The target is a DUF4296 domain-containing protein from Bacteroidota, and the binder is a 70-residue minibinder. Every structure and every outcome here is a computer estimate from predicted interfaces; nothing has been measured.

Target sequence: MRKSLVFSLWCLAALLFSCGEKVKEQPSLSNEKISHIMADLFTAEAATNGLSGYPKDSLMQVYFKQVLDMHGVSKEEYEKDLRLISNDLPRMEAIVKNAEALLSPEKKEENTENK

Starting design: SKEDEKLLILYRIIKLQVKIVRFVRKFIKEKAEEAEEGDEEVEEEIAKVISIAQTLLEILDTIVEIVVNQ

Backbone model:
């Protein structure tokens, strides 16, 4: 009982630490800004549903540019920030969760996504 | 363009990393609820899944570095 719970917590912690090396550099964009951009990208990706392969990739690249332009963020800047958060799994998960919350029914004035 | 492709790859890698973490968390929670008394077979199964997930996440981190530094 207690061994199973302690083992589970230890294993979960090891997973997070093993992939989350110390990030020497912080992203230039705030977590909130990164999350808002990502929420818009989720919506744009949903608009590509029904496509697959190269056509989906091509359209998604166009939407990526449009979303970044709307937020006044360069591709280079966002690429750097995505790289930095990919090395910080707890922060990355929080950013993605926040982006999903922005699309939730409670804040759905601008979108219609379920839950 | 190459920058557009990098961004799309990074975006997809991040979503995959989050899916892996969420799957492992759900798996551990469900197995812990099924374990009646600290079943050692369940603990071994959890350790294997976490080991596999750690390997996958390390591979994805390496891919990110390759994509960014190419």
């Amino acid at each position: 009982m207690r061994k199973s719970l302690v083992f589970s917590l230890w294993c979960l912690a090891a997973l997070l630490f093993s992939c989350g090396e110390k990030v020497k550099e912080q992203p230039s964009l705030s977590n909130e800004k990164i999350s808002h951009i990502m929420a818009d990208l989720f919506t744009a990706e949903a608009a590509t549903n029904g496509l697959s392969g190269y056509p989906k990739d091509s359209l998604m690249q166009v939407y990526f540019k449009q979303v970044l332009d709307m937020h006044g963020v360069s591709k280079e800047e966002y690429e750097k920030d995505l790289r930095l958060i990919s090395n910080d799994l707890p922060r990355m998960e929080a950013i993605v969760k926040n982006a999903e919350a922005l699309l939730s029914p409670e804040k759905k004035e601008e979108n219609t996504e379920n839950k | 363009s190459k920058e557009d492709e990098k961004l799309l790859i990074l975006y997809r890698i991040i979503k995959l990393q989050v899916k892996i973490v969420r799957f492992v968390r759900k798996f551990i929670k469900e197995k812990a609820e099924e374990a009646e008394e600290g079943d050692e077979e369940v603990e071994e199964e959890i350790a294997k899944v976490i080991s596999i997930a750690q390997t996958l996440l390390e591979i994805l981190d390496t891919i990110v570095e390759i994509v960014v530094n190419q």

Both chains are numbered from their first residue. The starting design is two helices joined by a loop, and helix 1 does most of the work. Its Leu7, Leu8, Leu10, Tyr11, Ile14 and Val18 face apolar target side chains such as Phe64, Met60, Leu82 and Met92. Charged residues flank them: Asp4 pairs with target Lys75, Arg12 with Asp57, Lys15 with Glu45, Arg22 with Glu100 and Arg25 with Glu93. Helix 2 adds less, with Gln54 against target Leu15, and Val64 and Val68 against Arg83. This design is the first reference.

## Trial 1: positions 8, 28 and 58

What do Leu8 to Lys, Ile28 to Leu and Glu58 to Leu do together? Leu8, on helix 1, lies against target Asp57 and Met60. Ile28 (helix 1) and Glu58 (helix 2) have no steady target contact.

Result: The mutant is predicted to bind far worse, and the reference stays. The model gives no trustworthy pose, so the new contacts are unknown. A likely cost is setting a charged lysine where leucine met the apolar Met60.

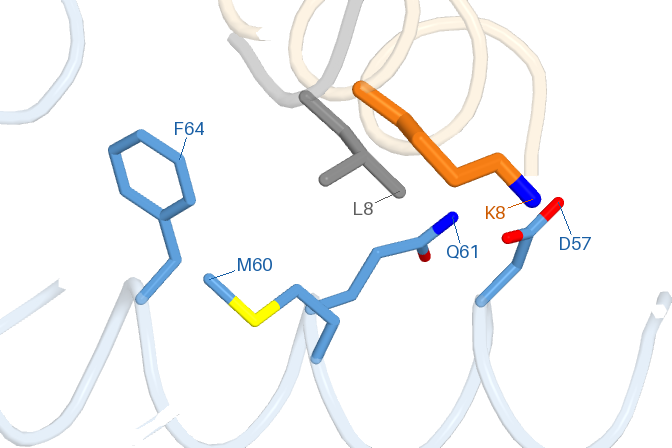
Leu8 to Lys laid onto the reference pose, with the old side chain gray, the new one orange and target residues Asp57, Met60, Gln61 and Phe64 blue. Here and below, any dashes link polar atoms that lie close in one sampled model; a bond that most other predictions lack is treated as absent in the text.

## Trial 2: positions 18, 25 and 36

How does the design respond to Val18 to Ile, Arg25 to Glu and Glu36 to Leu, all on helix 1? Val18 packs against target Met92 and Val96, Arg25 forms a salt bridge with target Glu93, and Glu36 has no steady contact.

Result: By the score this mutant is inferior, so none of the three is kept. Ile18 holds its contacts and adds target Glu93, Leu36 just grazes Arg2 and Lys3, and new salt bridges link Lys6 to Glu79 and Arg12 to Glu45. The probable drawback is Glu25, now a negative charge close to negative Glu93.

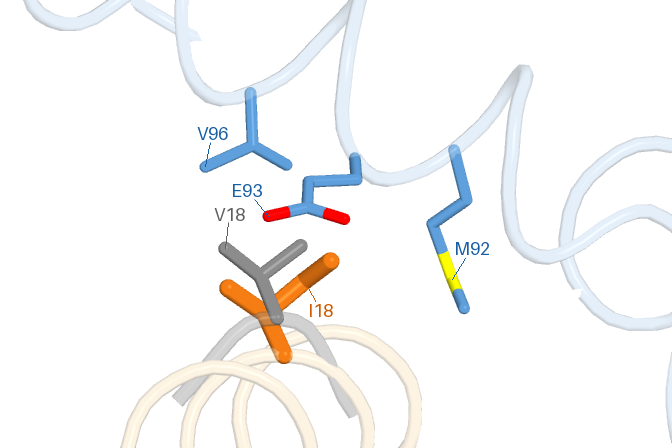
Val18 to Ile beside target residues Met92, Glu93 and Val96.

## Trial 3: positions 5, 7 and 68

What follows from Glu5 to Lys, Leu7 to Thr and Val68 to Ala? On helix 1, Glu5 only brushes target Gln61, while Leu7 packs against Phe64, Lys75, Tyr78 and Glu79. On helix 2, Val68 rests on target Arg83.

Result: The mutant ranks worse and the reference is unchanged. Its pose is too uncertain to read contacts from. Threonine is smaller and more polar than leucine, which may weaken the packing around target Phe64.

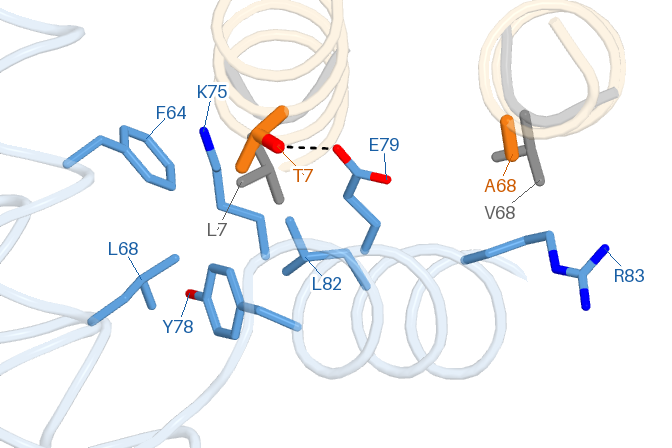
Leu7 to Thr and Val68 to Ala near target residues Phe64, Leu68, Lys75, Tyr78, Glu79, Leu82 and Arg83.

## Trial 4: positions 8, 11 and 43

Can the interface take Leu8 to Val, Tyr11 to Trp and Glu43 to Asn? Leu8 covers target Asp57 and Met60. Tyr11, also on helix 1, packs among target Leu41, Phe42, Glu45, Met60 and Phe64 and hydrogen-bonds to Glu45. Glu43, at the start of helix 2, has no steady contact.

Result: This combination is predicted to be severely damaging and is dropped. No reliable pose emerges. Tryptophan is bulkier than tyrosine and lacks its hydroxyl, so it may fit this pocket less well.

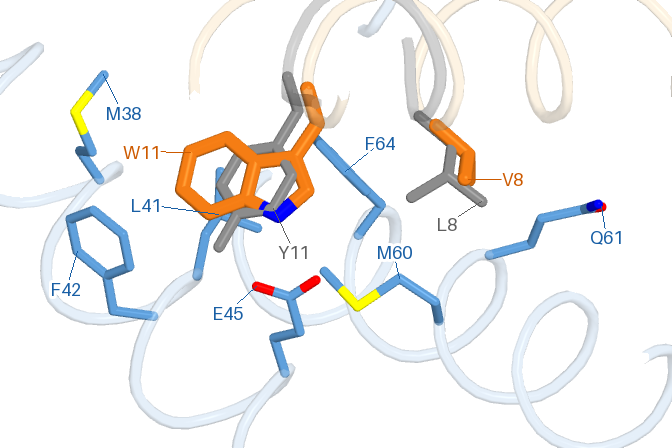
Tyr11 to Trp and Leu8 to Val near target residues Met38, Leu41, Phe42, Glu45, Met60, Gln61 and Phe64.

## Trial 5: positions 8 and 11

What if the same two helix 1 positions become Leu8 to Arg and Tyr11 to Val? The old residues are those just described: Leu8 on target Asp57 and Met60, Tyr11 in its aromatic cluster with a hydrogen bond to Glu45.

Result: In silico, the mutant underperforms the reference by a wide margin, and the reference stands. Where the new side chains settle cannot be said with confidence. Valine has neither the ring nor the hydroxyl of tyrosine, a plausible loss beside target Phe42 and Glu45.

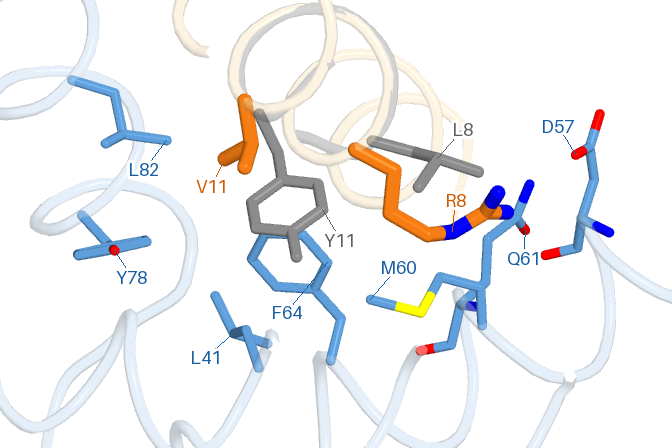
Tyr11 to Val and Leu8 to Arg laid onto the reference pose, with target residues Leu41, Asp57, Met60, Gln61, Phe64, Tyr78 and Leu82.

## Trial 6: positions 8 and 15

How does Leu8 to Lys fare when joined by Lys15 to Leu? Leu8 again faces target Asp57 and Met60. Lys15, farther along helix 1, packs on target Phe42 and forms a salt bridge with Glu45.

Result: Far worse, by the score; neither substitution is carried forward. The model cannot place this mutant dependably. Leucine has no charge to pair with target Glu45, which may contribute, though the two changes cannot be separated.

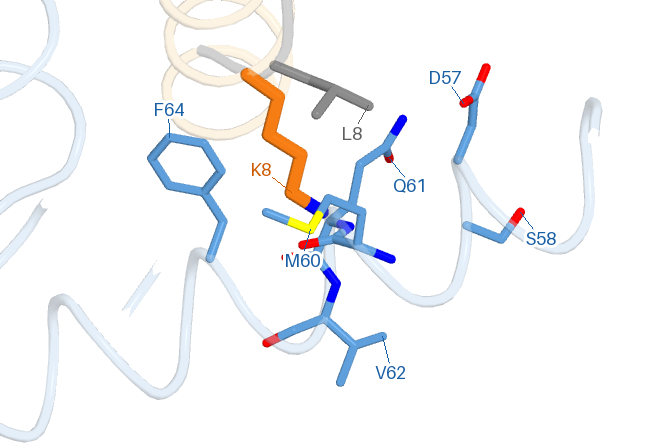
Leu8 to Lys laid onto the reference pose, with target residues Asp57, Ser58, Met60, Gln61, Val62 and Phe64.

## Trial 7: positions 12, 61 and 64

What is the effect of Arg12 to Glu, Asp61 to Asn and Val64 to Ala? Arg12, on helix 1, pairs with target Asp57. On helix 2, Asp61 lightly touches target Ser86 and Asn87, and Val64 packs on Arg83.

Result: The mutant is predicted to bind worse, leaving the reference in place. Asn61 adds only a light touch on target Cys19, and Ala64 swaps Arg83 for slight contact with Ser86. Glu12 loses its partner and sits near target Glu45, so repulsion between like charges is a likely factor.

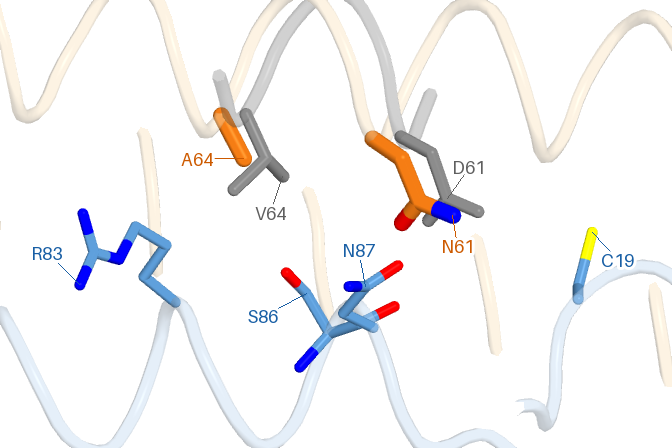
Asp61 to Asn and Val64 to Ala near target residues Cys19, Arg83, Ser86 and Asn87.

## Trial 8: positions 8 and 68

Does a closer relative of leucine work at position 8? This mutant carries Leu8 to Ile and Val68 to Lys. The old residues pack on target Asp57 and Met60, and on target Arg83, respectively.

Result: It ranks worse than the reference, which is retained. Ile8 stays on Met60, gives up Asp57 and reaches Gln61 and Phe64, while Val18 gains Glu93. Lys68 still packs on Arg83, but two positive charges now lie close together, which may explain part of the loss.

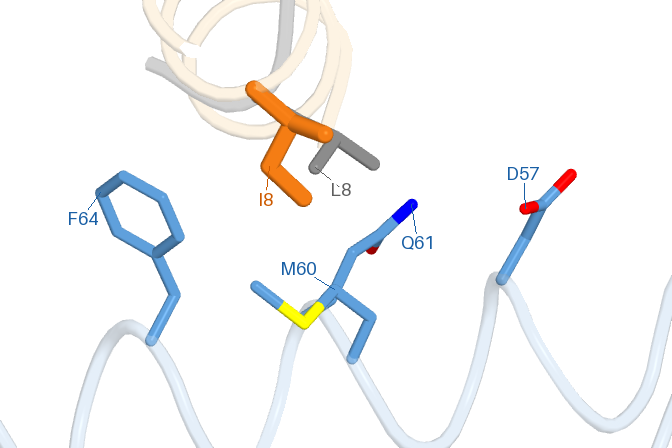
Leu8 to Ile near target residues Asp57, Met60, Gln61 and Phe64.

## Trial 9: positions 5, 38 and 43

What happens with Glu5 to Lys, Gly38 to Glu and Glu43 to Lys? Glu5 only brushes target Gln61. Gly38, in the loop, and Glu43, on helix 2, have no steady contact.

Result: These substitutions are predicted to be tolerated, with a ranking about level with the reference. They are not carried forward. Lys5 still just brushes Gln61 and the other two remain without steady contact, so little at the interface changes.

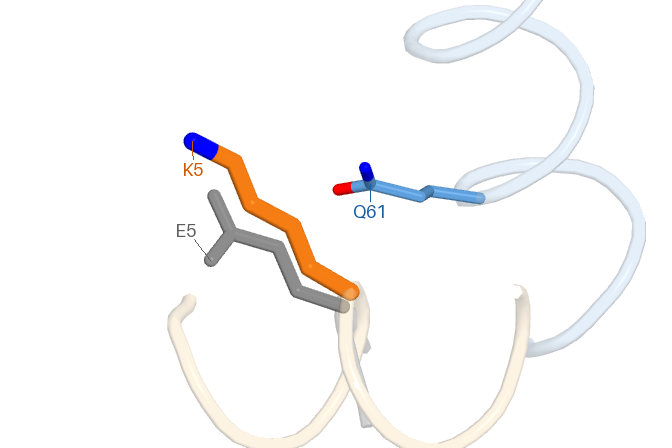
Glu5 to Lys beside target residue Gln61.

## Trial 10: positions 3, 21 and 61

Three residues with only light contacts change here: Glu3 to Leu, Val21 to Glu and Asp61 to Asn. Glu3 grazes target Lys75, Val21 grazes Leu89 and Glu93, both from helix 1, and Asp61 grazes Ser86 and Asn87 from helix 2. Does so little contact mean little effect?

Result: No; the mutant is far inferior by the score, and the reference holds. Its pose is not dependable. Glu21 would put a charge beside apolar Leu89 and near negative Glu93, a reasonable suspect but not an isolated one.

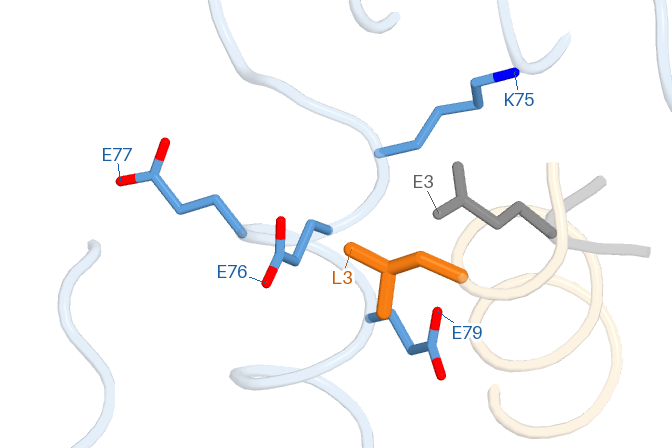
Glu3 to Leu laid onto the reference pose, with target residues Lys75, Glu76, Glu77 and Glu79.

## Trial 11: positions 7, 12 and 57

How do Leu7 to Phe, Arg12 to Pro and Leu57 to Val behave together? Leu7 packs on target Phe64, Lys75, Tyr78 and Glu79. Arg12 pairs with target Asp57, and Leu57, on helix 2, just reaches Leu89.

Result: A large predicted loss follows, and all three are discarded. The contacts cannot be read, because the model is unsure of the pose. Proline disfavors the middle of a helix and removes arginine's charge, so it is a probable contributor.

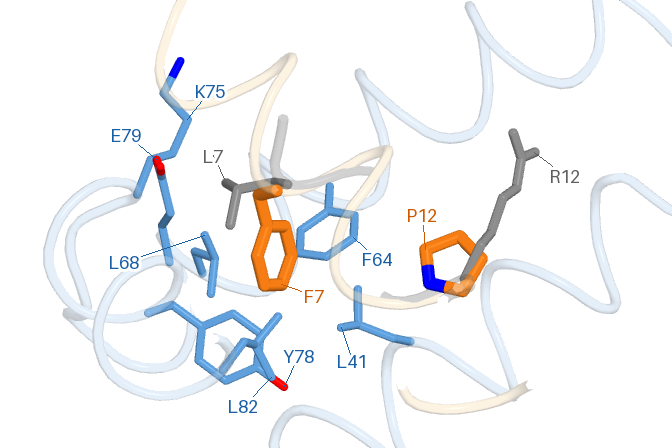
Leu7 to Phe and Arg12 to Pro laid onto the reference pose, with target residues Leu41, Phe64, Leu68, Lys75, Tyr78, Glu79 and Leu82.

## Trial 12: positions 17 and 61

What do Gln17 to Met and Asp61 to Gln bring? Gln17, on helix 1, packs on target Met92. Asp61, on helix 2, lightly touches target Ser86 and Asn87.

Result: The mutant outperforms the reference by a wide margin in silico and becomes the new reference, carrying Met17 and Gln61. Met17 packs on Ser86 and Met92, and the Gln61 side chain hydrogen-bonds to the backbone of Ser86. Nearby, Val64 reaches Ser86, and Glu65 packs on Arg83 and hydrogen-bonds to Asn87. An apolar side chain facing Met92 and a new hydrogen bond both plausibly help; their shares are unknown.

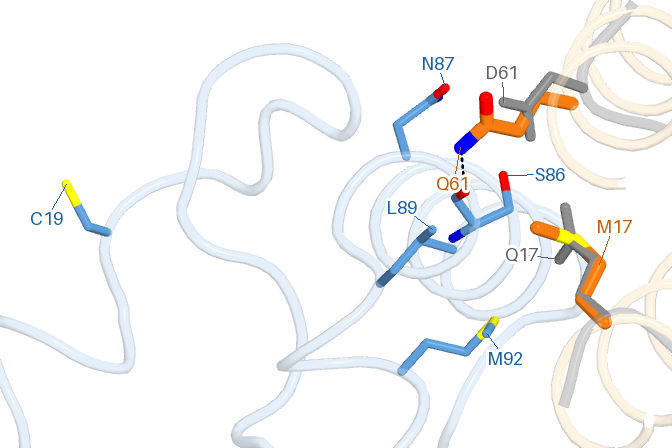
Gln17 to Met and Asp61 to Gln near target residues Cys19, Ser86, Asn87, Leu89 and Met92.

## Trial 13: positions 7, 10 and 29

With Met17 and Gln61 in place, how do Leu7 to Met, Leu10 to Val and Lys29 to Gln score? All are on helix 1. Leu7 packs on target Phe64, Lys75, Tyr78 and Glu79, Leu10 on Glu79 and Leu82, and Lys29 has no steady contact.

Result: This mutant is predicted to bind worse, and the reference is kept. Met7 holds every contact and adds Leu68, and Gln29 remains free. Val10 keeps Leu82 but loses Glu79; Val68 picks up Glu79, while Val64 leaves Ser86. The smaller valine may simply cover less.

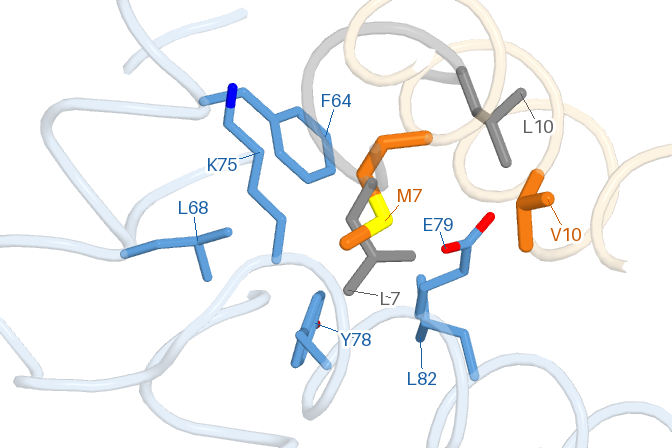
Leu7 to Met and Leu10 to Val near target residues Phe64, Leu68, Lys75, Tyr78, Glu79 and Leu82.

## Trial 14: positions 7, 8 and 14

Can the apolar face of helix 1 accept Leu7 to Glu, Leu8 to Ile and Ile14 to Gln? Leu7 and Leu8 cover the target patches already described, around Phe64 and Met60. Ile14 packs on target Leu82, Ile85 and Met92.

Result: It ranks far worse, so the reference does not move. No confident placement is available. Gln14 would bring a polar group to three apolar target side chains, one likely cost among several.

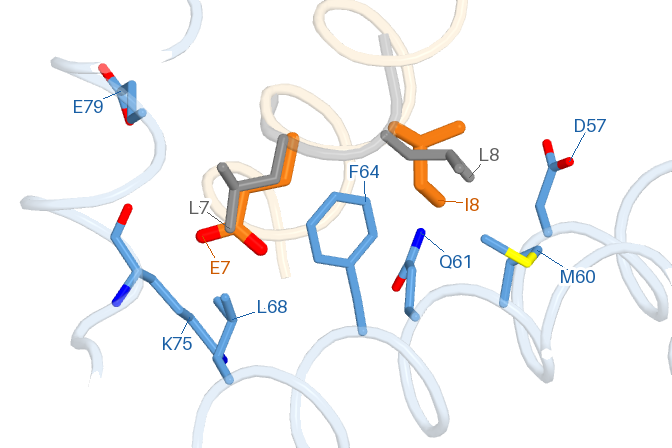
Leu7 to Glu and Leu8 to Ile laid onto the reference pose, with target residues Asp57, Met60, Gln61, Phe64, Leu68, Lys75 and Glu79.

## Trial 15: positions 10 and 61

What do Leu10 to Arg and Gln61 to Trp do? Leu10 packs on target Glu79 and Leu82. Gln61 makes the side-chain hydrogen bond to the backbone of target Ser86.

Result: Predicted to be strongly damaging, the pair is rejected. The pose is unreliable, so the new contacts stay open. Tryptophan is much larger than glutamine and lacks its amide, so the bond to Ser86 is probably lost.

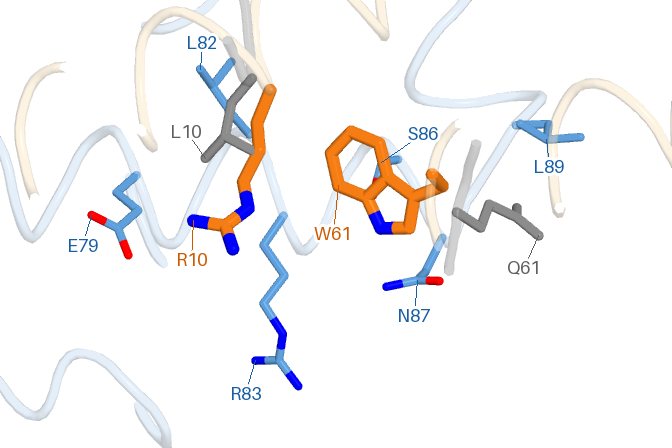
Gln61 to Trp and Leu10 to Arg laid onto the reference pose, with target residues Glu79, Leu82, Arg83, Ser86, Asn87 and Leu89.

## Trial 16: positions 3 and 4

At the start of helix 1, what do Glu3 to Thr and Asp4 to Trp change? Glu3 lies near target Glu76, a like charge. Asp4 packs on target Gln61 and forms a salt bridge with Lys75.

Result: The mutant scores about the same as the reference, and neither substitution is adopted. Thr3 packs on Lys75, Trp4 spreads over Gln61, Phe64, Lys65, Leu68 and Lys75, and Lys6 gains a salt bridge with Glu79. The wider aromatic contact may roughly offset the lost charge pair.

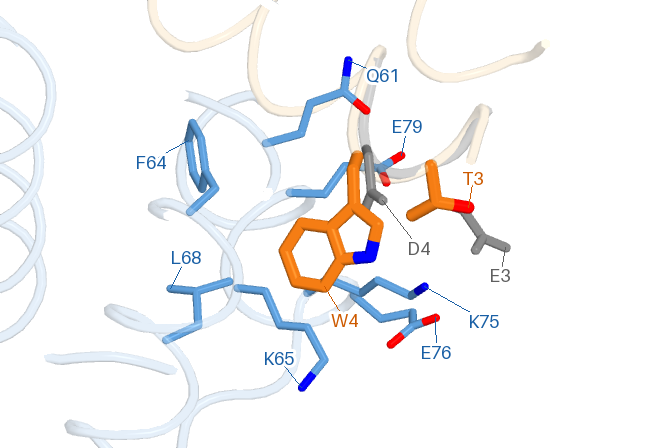
Asp4 to Trp and Glu3 to Thr near target residues Gln61, Phe64, Lys65, Leu68, Lys75, Glu76 and Glu79.

## Trial 17: positions 7 and 22

What is the result of Leu7 to Met with Arg22 to Phe, both on helix 1? Leu7 packs on target Phe64, Lys75, Tyr78 and Glu79, and Arg22 forms a salt bridge with target Glu100.

Result: In silico the mutant is far inferior, and the reference remains. Met7 keeps all four contacts and Lys6 gains a salt bridge with Glu79, but Ile14 loses Ile85. Phe22 packs on Glu93 and cannot replace the charge pairing with Glu100, which is the likelier source of the loss.

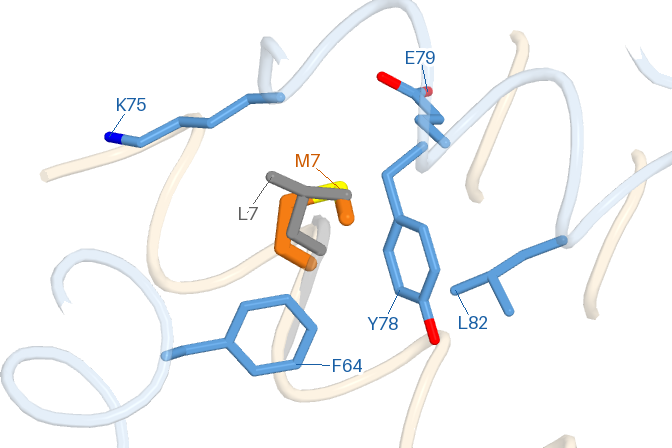
Leu7 to Met, with the old binder laid onto the new pose, near target residues Phe64, Lys75, Tyr78, Glu79 and Leu82.

## Trial 18: positions 3, 21 and 25

How do Glu3 to Gln, Val21 to Leu and Arg25 to Lys perform on helix 1? Glu3 sits near like-charged target Glu76, Val21 barely reaches target Glu93, and Arg25 forms a salt bridge with Glu93.

Result: The mutant is predicted to bind better, and all three substitutions enter the new reference. Gln3 packs on Lys75 and Glu76, Leu21 on Leu16 and Glu93, Lys25 keeps the salt bridge, and Lys6 gains one with Glu79. Less like charge near Glu76 and a larger apolar side chain at 21 may both help, but they are not separated.

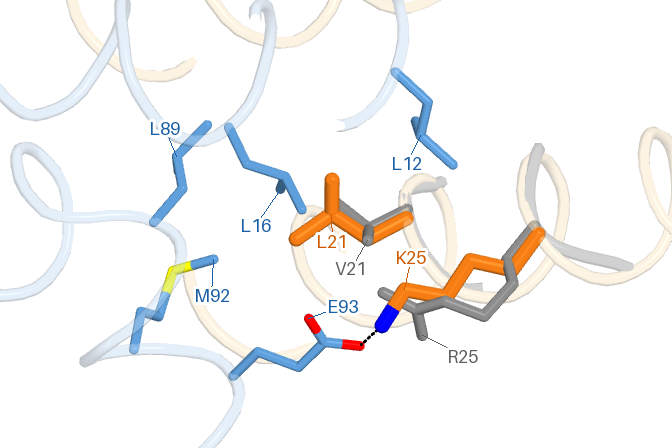
Val21 to Leu and Arg25 to Lys, with the old binder laid onto the new pose, near target residues Leu12, Leu16, Leu89, Met92 and Glu93.

## Trial 19: positions 21 and 25

What if Leu21 to Lys is combined with Lys25 to Arg? Leu21 packs on target Leu16 and Glu93, and Lys25 pairs with Glu93.

Result: The mutant ranks far worse and the reference is unchanged. No firm pose supports a contact reading. Arginine already served at position 25 in earlier references, so suspicion falls on Lys21, a charged side chain taking leucine's place beside Leu16.

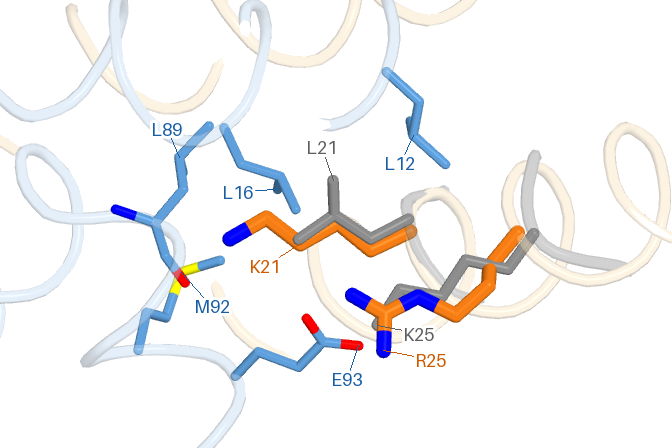
Leu21 to Lys and Lys25 to Arg laid onto the reference pose, with target residues Leu12, Leu16, Leu89, Met92 and Glu93.

## The best design

The trial 18 mutant is the overall best, predicted to be far better than the starting design. It differs by five substitutions: Glu3 to Gln, Gln17 to Met, Val21 to Leu, Arg25 to Lys and Asp61 to Gln.

Final design: SKQDEKLLILYRIIKLMVKILRFVKKFIKEKAEEAEEGDEEVEEEIAKVISIAQTLLEILQTIVEIVVNQ

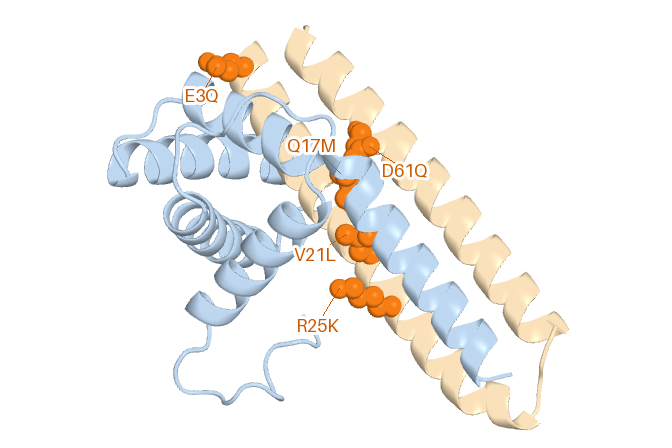
The whole final complex, with the target pale blue, the binder pale orange and the side chains that differ from the start shown as orange spheres.

## What this target wants from a binder

The predictions favor an apolar stripe along helix 1. Leucine is the best residue tried at 7, 8 and 10, facing target Phe64, Met60 and Leu82; every mutant altering these ranks worse, though always alongside other changes. Even Met7, which keeps its contacts, appears only in losing combinations. Tyrosine is favored at 11, isoleucine at 14 and methionine at 17. At 21, leucine belongs to an improved set, while both charged replacements fall in strongly losing ones.

Around that stripe, the predictions favor positive charge opposite the target's acids: Arg12 for Asp57, Lys15 for Glu45, Arg22 for Glu100, and lysine or arginine at 25 for Glu93. Glutamate at 12 or 25 brings like charges together and is best avoided, as is proline at 12.

On helix 2, glutamine at 61 is favored for its hydrogen bond to the backbone of target Ser86; asparagine and tryptophan appear only in losing sets. Near target Arg83, valine at 64 and 68 is the safer choice, since alanine at either position and lysine at 68 also sit in losing sets.

The most freedom appears at positions 5, 38 and 43, changed together at no clear cost, and at 3 and 4, where threonine with tryptophan scores level. Because most substitutions were tested in groups, these preferences are predictions about combinations more than verdicts on single residues.